Side-chain substitutions in a minibinder against a DUF2127 domain-containing protein

The starting design is a 70-residue minibinder that lays its first helix along a largely helical surface of the target, a DUF2127 domain-containing protein from Planctomycetia. Its second helix adds a small patch of contact. All structures and binding effects described here are computed predictions, not measurements.

Target sequence: MTADRLLWWLMRLDACVVLCAAPCALLPFEWMSTVHRDWLGLGELPDAVITRYMARSLSLLYALHGAVVFTITVRWREYRSMVPVLAYLHTALGAGVFLADLNAGVPWWWAASEGPGVVAFGLVKLFLYRRASRTGTAVS

Starting design: SRHKKEILYFIIVTYAYEAAFAILFRAYYGAYQSGEGGSPEELERSMMRKLSEAIAAIESFARRLRRALD

Here is the predicted structure of the unmutated complex.
Amino acid sequence: MTADRLLWWLMRLDACVVLCAAPCALLPFEWMSTVHRDWLGLGELPDAVITRYMARSLSLLYALHGAVVFTITVRWREYRSMVPVLAYLHTALGAGVFLADLNAGVPWWWAASEGPGVVAFGLVKLFLYRRASRTGTAVS
Amino acid sequence: SRHKKEILYFIIVTYAYEAAFAILFRAYYGAYQSGEGGSPEELERSMMRKLSEAIAAIESFARRLRRALD
Repeated sequence: MTADRLLWWLMRLDACVVLCAAPCALLPFEWMSTVHRDWLGLGELPDAVITRYMARSLSLLYALHGAVVFTITVRWREYRSMVPVLAYLHTALGAGVFLADLNAGVPWWWAASEGPGVVAFGLVKLFLYRRASRTGTAVS
Repeated sequence: SRHKKEILYFIIVTYAYEAAFAILFRAYYGAYQSGEGGSPEELERSMMRKLSEAIAAIESFARRLRRALD
């Protein structure tokens, strides 16, 4: 399997995972709070207007992010050149999330996996893009 | 080519908003759990102000970016 094909699959998988956040935007607040408290062990979500607004807005932003990445994989030959920009931004987002998790005092297992995981995916995307470029444009 | 510039613009702006909301939501969560920021109403007002400031900064950045891509 070529580096270009691996990159395409990684991007498609990433888009699909992030798009799963779109259904979360439709959940009742009580469901979000229950999952956050009981399933994730992160404590109760504050019942406030800002909590509801930010949680739903963030879910919709994730859905938009996934839709954009998915579109890139659909028209891969035309848009694959945008992967370096995405990879840099993904890495920066992961670093920012990691620092935010540490400042928020979330459990160590959450902080160590969320932000650093996003950073790792950004770096892998960049590595595969560079490798695909050195071996020339793959034909699918 | 014109579509590539539009896609690039959307990518950058989308990530900016995503980062702002993700980071500020976590800051709000952390302050709420620790009891910082006085009353819950004062904390909410403070976080709404920070969010509004972030949105304004992103809008200003987005205008500069659009100009640079034209």

The early turns of the first helix sit by target Tyr79 and Met82, its middle crosses target His65, and its far end reaches the target loop from Leu42 to Pro46. Each design makes one substitution in the reference, meaning the best binder so far, and is compared with it.

(1) If binder tyrosine 15 is changed to phenylalanine, the design is predicted to bind just as strongly. In the middle of the first helix, Tyr15 hydrogen-bonds to target His65 and His90. Phenylalanine gives up those bonds and the contact with target Leu93, but still lies against both histidines, Leu86 and Leu89. The hydroxyl therefore appears dispensable while the ring remains. The reference is unchanged.

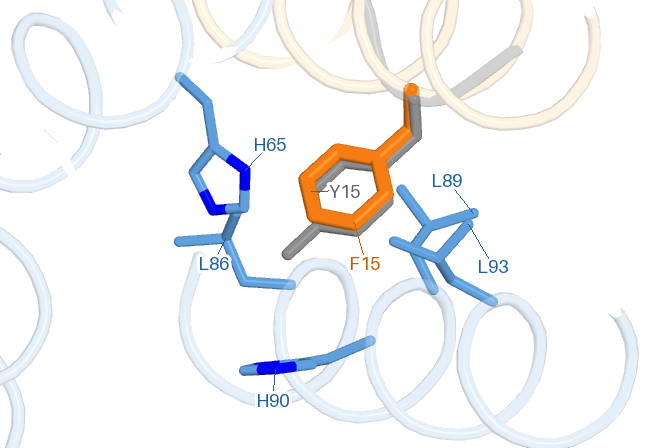
Tyrosine 15 (gray) to phenylalanine (orange), with target His65, Leu86, Leu89, His90 and Leu93 in blue. In every panel, a dashed line is a polar contact in that particular model; the description keeps to bonds found in a majority of the models.

(2) Judged against the reference, lysine 4 to leucine confers no change in predicted binding. Near the binder's N-terminus, Lys4 touches target Glu78, Tyr79 and Met82 and hydrogen-bonds to the Glu78 backbone. Leucine keeps only Tyr79, while binder His3 picks up contacts with Glu78 and Tyr79 that may compensate. Lys4 stays.

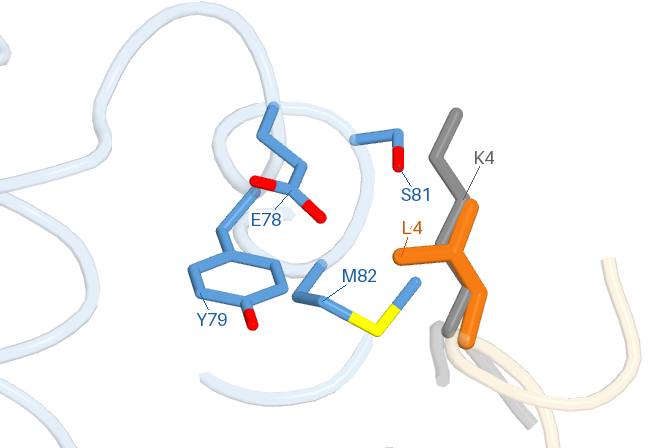
Lysine 4 to leucine, beside target Glu78, Tyr79 and Met82.

(3) Phenylalanine 25 to proline is binding-neutral in the model. Binder Phe25 rests on target Thr51 and Met54, whereas proline reaches only Met54, and binder Tyr28 loses its hydrogen bond to Thr51. Proline also tends to strain a helix, so the tolerance is not readily explained, although new contact between binder Phe21 and target Leu58 may help. The substitution is not kept.

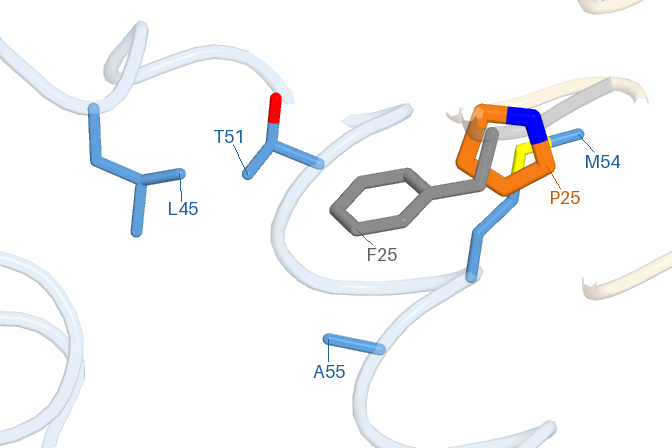
Phenylalanine 25 to proline, with target Leu45, Thr51, Met54 and Ala55.

(4) Checked computationally, isoleucine 7 to methionine looks like a large upgrade in binding. Binder Ile7 contacts target Tyr79 and Met82; methionine keeps Tyr79 and trades Met82 for Thr71 and Ile72. Binder Ile11 also shifts from target Val68 to Ile72. The longer, unbranched side chain probably fits this mostly nonpolar patch better, outweighing the loss of the hydrogen bond from binder Lys4. This design becomes the reference.

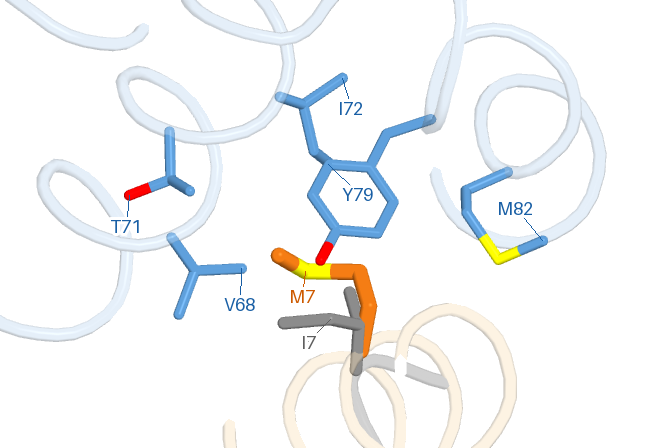
Isoleucine 7 to methionine, among target Thr71, Ile72, Tyr79 and Met82.

(5) Tyrosine 15 to glutamate registers a fall in predicted affinity. Glutamate still hydrogen-bonds to target His65 and His90 and touches Leu86 and Leu89, but lacks the ring's packing against the histidines and Leu93. Together with the phenylalanine result, this suggests that aromatic bulk matters more here than hydrogen bonding, and that a charge among leucines is costly. Tyr15 is retained.

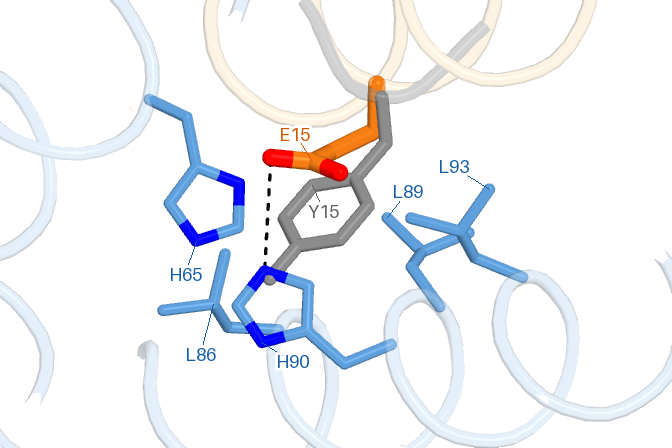
Tyrosine 15 to glutamate, with target His65, Leu86, Leu89 and His90.

(6) It would seem that lysine 4 to arginine leaves computed affinity where it was. Arginine preserves the positive charge and the contacts with target Glu78 and Tyr79. It adds target Met82, while binder His3 loses Tyr79, apparently an even exchange. The reference stands.

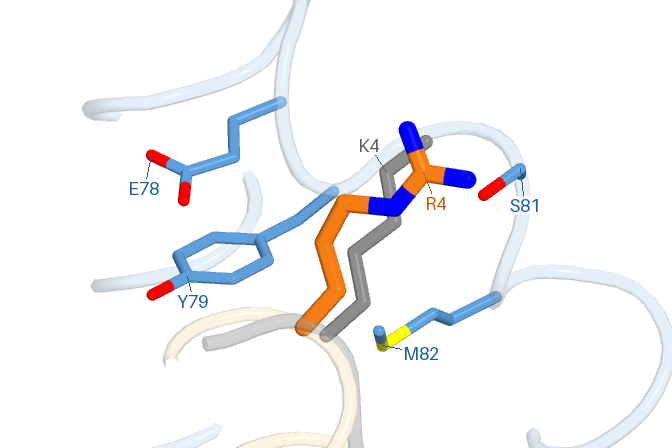
Lysine 4 to arginine, near target Glu78, Tyr79 and Met82.

(7) If arginine 26 is changed to lysine, the binder is expected to hold the target equally well. Both residues form salt bridges with target Asp101 and Glu114 and touch Ala100, with other packing moving from Val97 to Asp101. Either cation seems to satisfy this acidic site, and Arg26 remains.

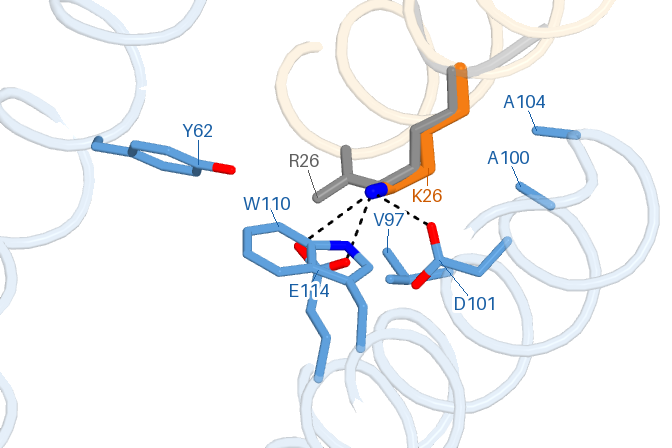
Arginine 26 to lysine, with target Val97, Ala100, Asp101 and Glu114.

(8) Relative to the reference, phenylalanine 21 to tyrosine makes no appreciable difference to modelled binding. Either ring lies against target Tyr53, Ser57 and Leu61. Tyrosine gains a hydrogen bond to Tyr53 and loses contact with target Met54; the new bond may only repay the cost of taking a hydroxyl out of water. The binder keeps Phe21.

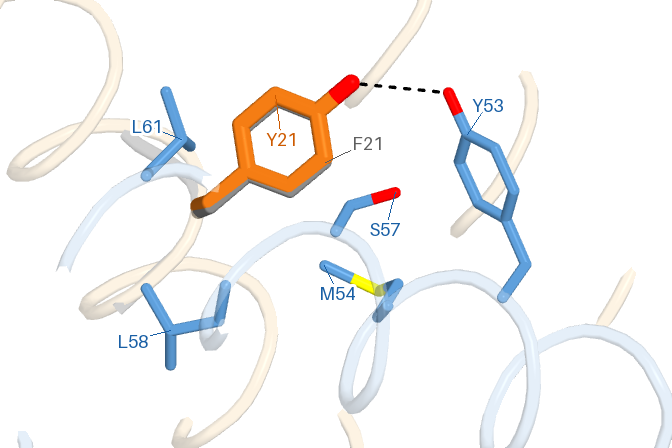
Phenylalanine 21 to tyrosine, alongside target Tyr53, Met54, Ser57 and Leu61.

(9) Phenylalanine 10 to threonine is a predicted gain for binding. This binder position lies at the margin of the interface, where both side chains only graze target Val68, so the contacts do not explain the result. Removing a large nonpolar ring with little to cover is one possible benefit. Thr10 joins Met7 in the reference.

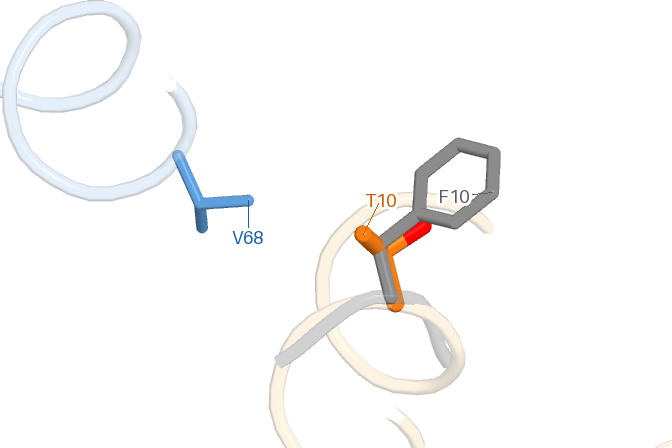
Phenylalanine 10 to threonine, near target Val68.

(10) Examined in silico, glutamate 18 to lysine looks like a downgrade in binding. Binder Glu18 sits centrally against target Tyr62, His65 and Leu93 and hydrogen-bonds to His65. Lysine loses that bond and the Leu93 contact, and binder Tyr15 also loses its bond to His65. The carboxylate plausibly supports a polar arrangement around this histidine that a cation cannot. Glu18 stays.

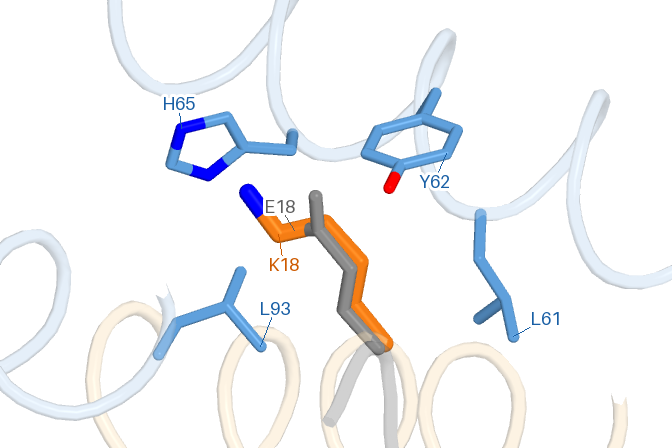
Glutamate 18 to lysine, with target Tyr62, His65 and Leu93.

(11) For histidine 3 to proline, predicted affinity is flat. Binder His3 leans on target Tyr79, while proline only brushes it and Glu78. Farther away, binder Tyr29 loses its packing with target Leu42. The histidine contact seems to contribute little, and proline is often tolerated in a helix's first turn. The reference is unchanged.

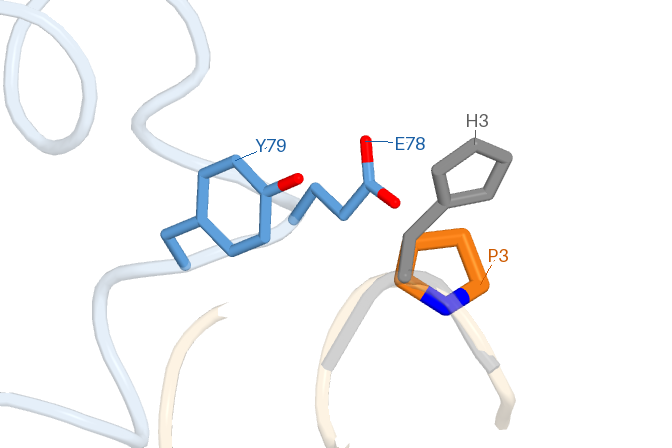
Histidine 3 to proline, beside target Glu78 and Tyr79.

(12) Histidine 3 to lysine appears to leave modelled affinity at the same level. Lysine exchanges target Tyr79 for Glu78 but also approaches the like charge of target Arg75. Attraction and repulsion may cancel, or this peripheral position may simply matter little. The binder retains His3.

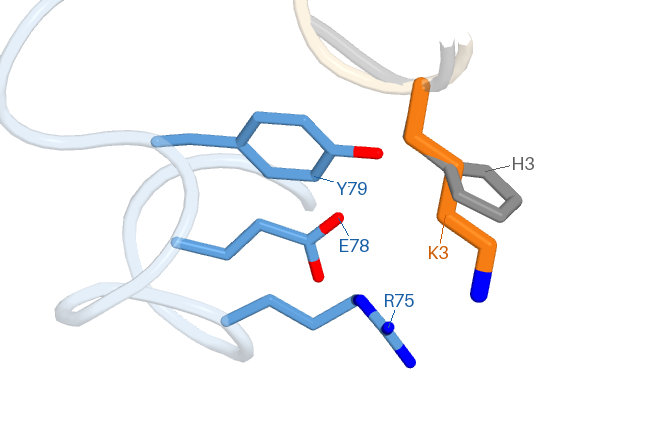
Histidine 3 to lysine, with target Arg75, Glu78 and Tyr79.

(13) If threonine 14 is changed to methionine, predicted binding is about as strong as before. Methionine keeps the threonine's contacts with target Leu64 and His65 and extends to Val68, while binder Glu44 gains a hydrogen bond to the backbone of target Ile50. The added contacts bring no evident benefit, and Thr14 stays.

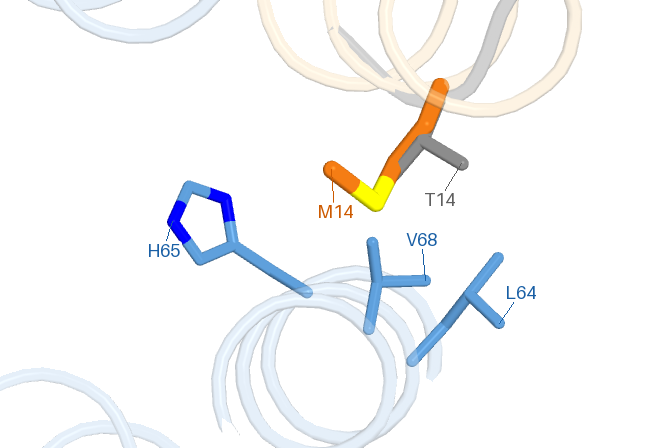
Threonine 14 to methionine, with target Leu64, His65 and Val68.

(14) Compared with the reference, lysine 4 to phenylalanine confers diminished binding in the model. Binder Lys4 now only skims the target, whereas the ring settles on target Tyr79 and Met82. However, binder Met7 and Ile11 shift toward target Val68, losing Ile72 and Met82 respectively, and binder Tyr15 loses target Leu86. Since leucine and arginine are tolerated in earlier references, the rigid ring may be displacing more useful packing. It is not carried forward.

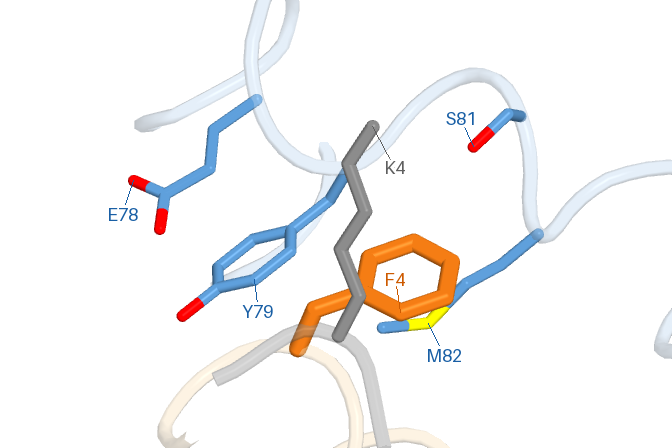
Lysine 4 to phenylalanine, near target Glu78, Tyr79, Ser81 and Met82.

(15) Tyrosine 29 to phenylalanine is computed to be neutral for binding. Toward the far end of the first helix, binder Tyr29 touches target His36, Leu42, Ala104 and Val106 and hydrogen-bonds to the Leu42 backbone. Phenylalanine contacts only target His36 and Gly43, which suggests that the tyrosine's other interactions yield little net benefit. The reference stands.

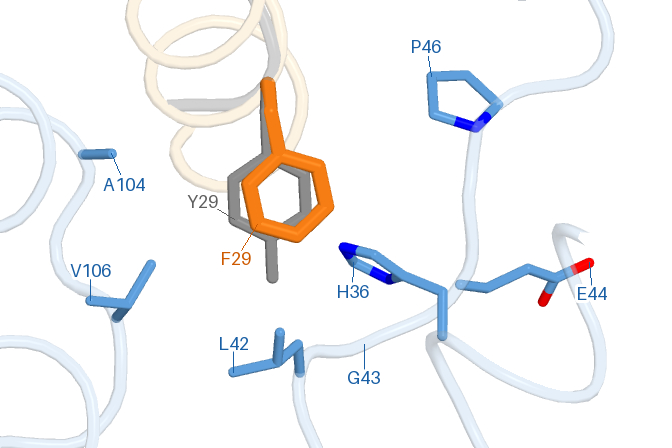
Tyrosine 29 to phenylalanine, with target His36, Leu42, Gly43, Ala104 and Val106.

(16) Assessed by computation, tyrosine 29 to valine looks like an upgrade in binding. Valine gives up the tyrosine's contacts and rests on target Leu45. Binder Gln33 now hydrogen-bonds to the backbone of target Leu42 and touches Gly43, and binder Phe25 gains target Ala55. Because removing the hydroxyl alone is neutral, the likely benefit is a smaller side chain that lets the target loop settle against the helix. Val29 enters the reference.

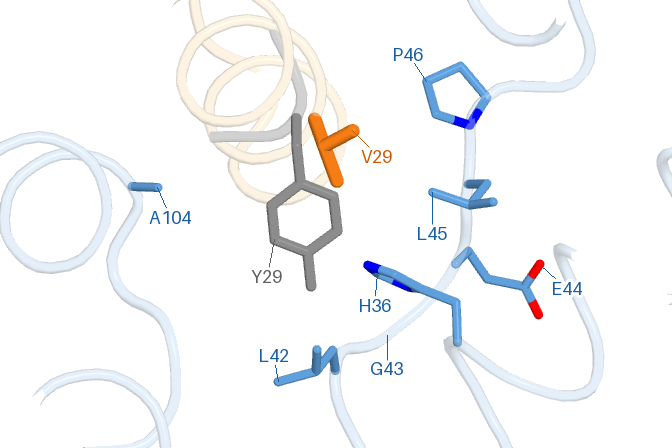
Tyrosine 29 to valine, with target His36, Leu42, Gly43 and Leu45.

(17) Leucine 8 to alanine registers no shift in predicted affinity. Binder Leu8 lies against target Met82 and Val85, while alanine scarcely reaches Met82. This nonpolar contact seems dispensable, but removing it offers no advantage, and Leu8 is kept.

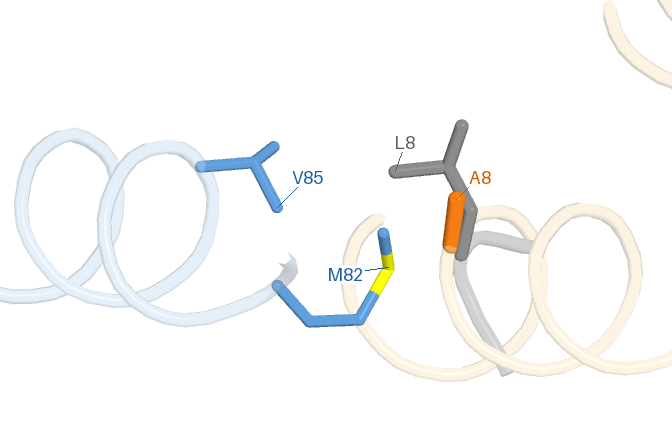
Leucine 8 to alanine, beside target Met82 and Val85.

The best overall is design 16, which combines isoleucine 7 to methionine, phenylalanine 10 to threonine and tyrosine 29 to valine. It is predicted to bind far better than the starting design, and its interface is modelled with confidence.

Final design: SRHKKEMLYTIIVTYAYEAAFAILFRAYVGAYQSGEGGSPEELERSMMRKLSEAIAAIESFARRLRRALD

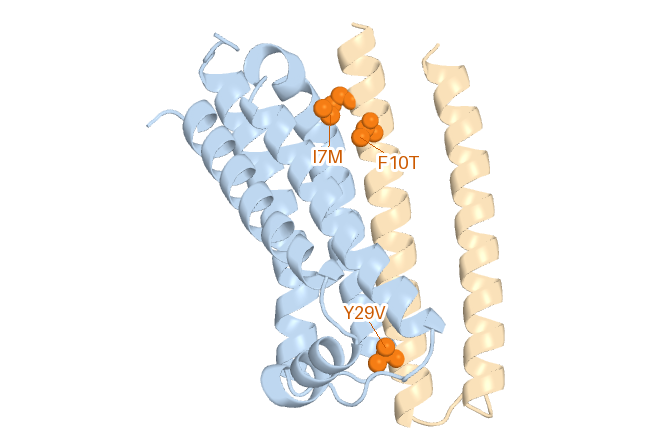
The final complex, with the target pale blue, the binder pale orange and the substituted Met7, Thr10 and Val29 side chains as orange spheres.

Against this target, the predictions favor a long helix with a mostly nonpolar face and a few well-placed polar groups. Binder position 7 does best with flexible methionine, which reaches target Thr71, Ile72, Tyr79 and Met82. Around target His65, the preference is for an aromatic ring at position 15 and glutamate at 18. Either aromatic residue tested serves at 21, and either cation at 26, opposite target Asp101 and Glu114. By the target loop, compact valine is preferred to a ring at 29, with binder Gln33 supplying hydrogen bonds to the loop backbone. At the marginal position 10, threonine is preferred to phenylalanine. Binder Ile11, Tyr28 and the second helix also contact the target, but their preferences are untested.

The predictions disfavor glutamate at binder position 15, lysine at 18 and phenylalanine at 4, while positions 3, 8, 14 and 25 tolerate the substitutions tried. An extra contact or hydrogen bond does not reliably improve predicted binding, so each side chain is best judged together with its effect on neighboring contacts.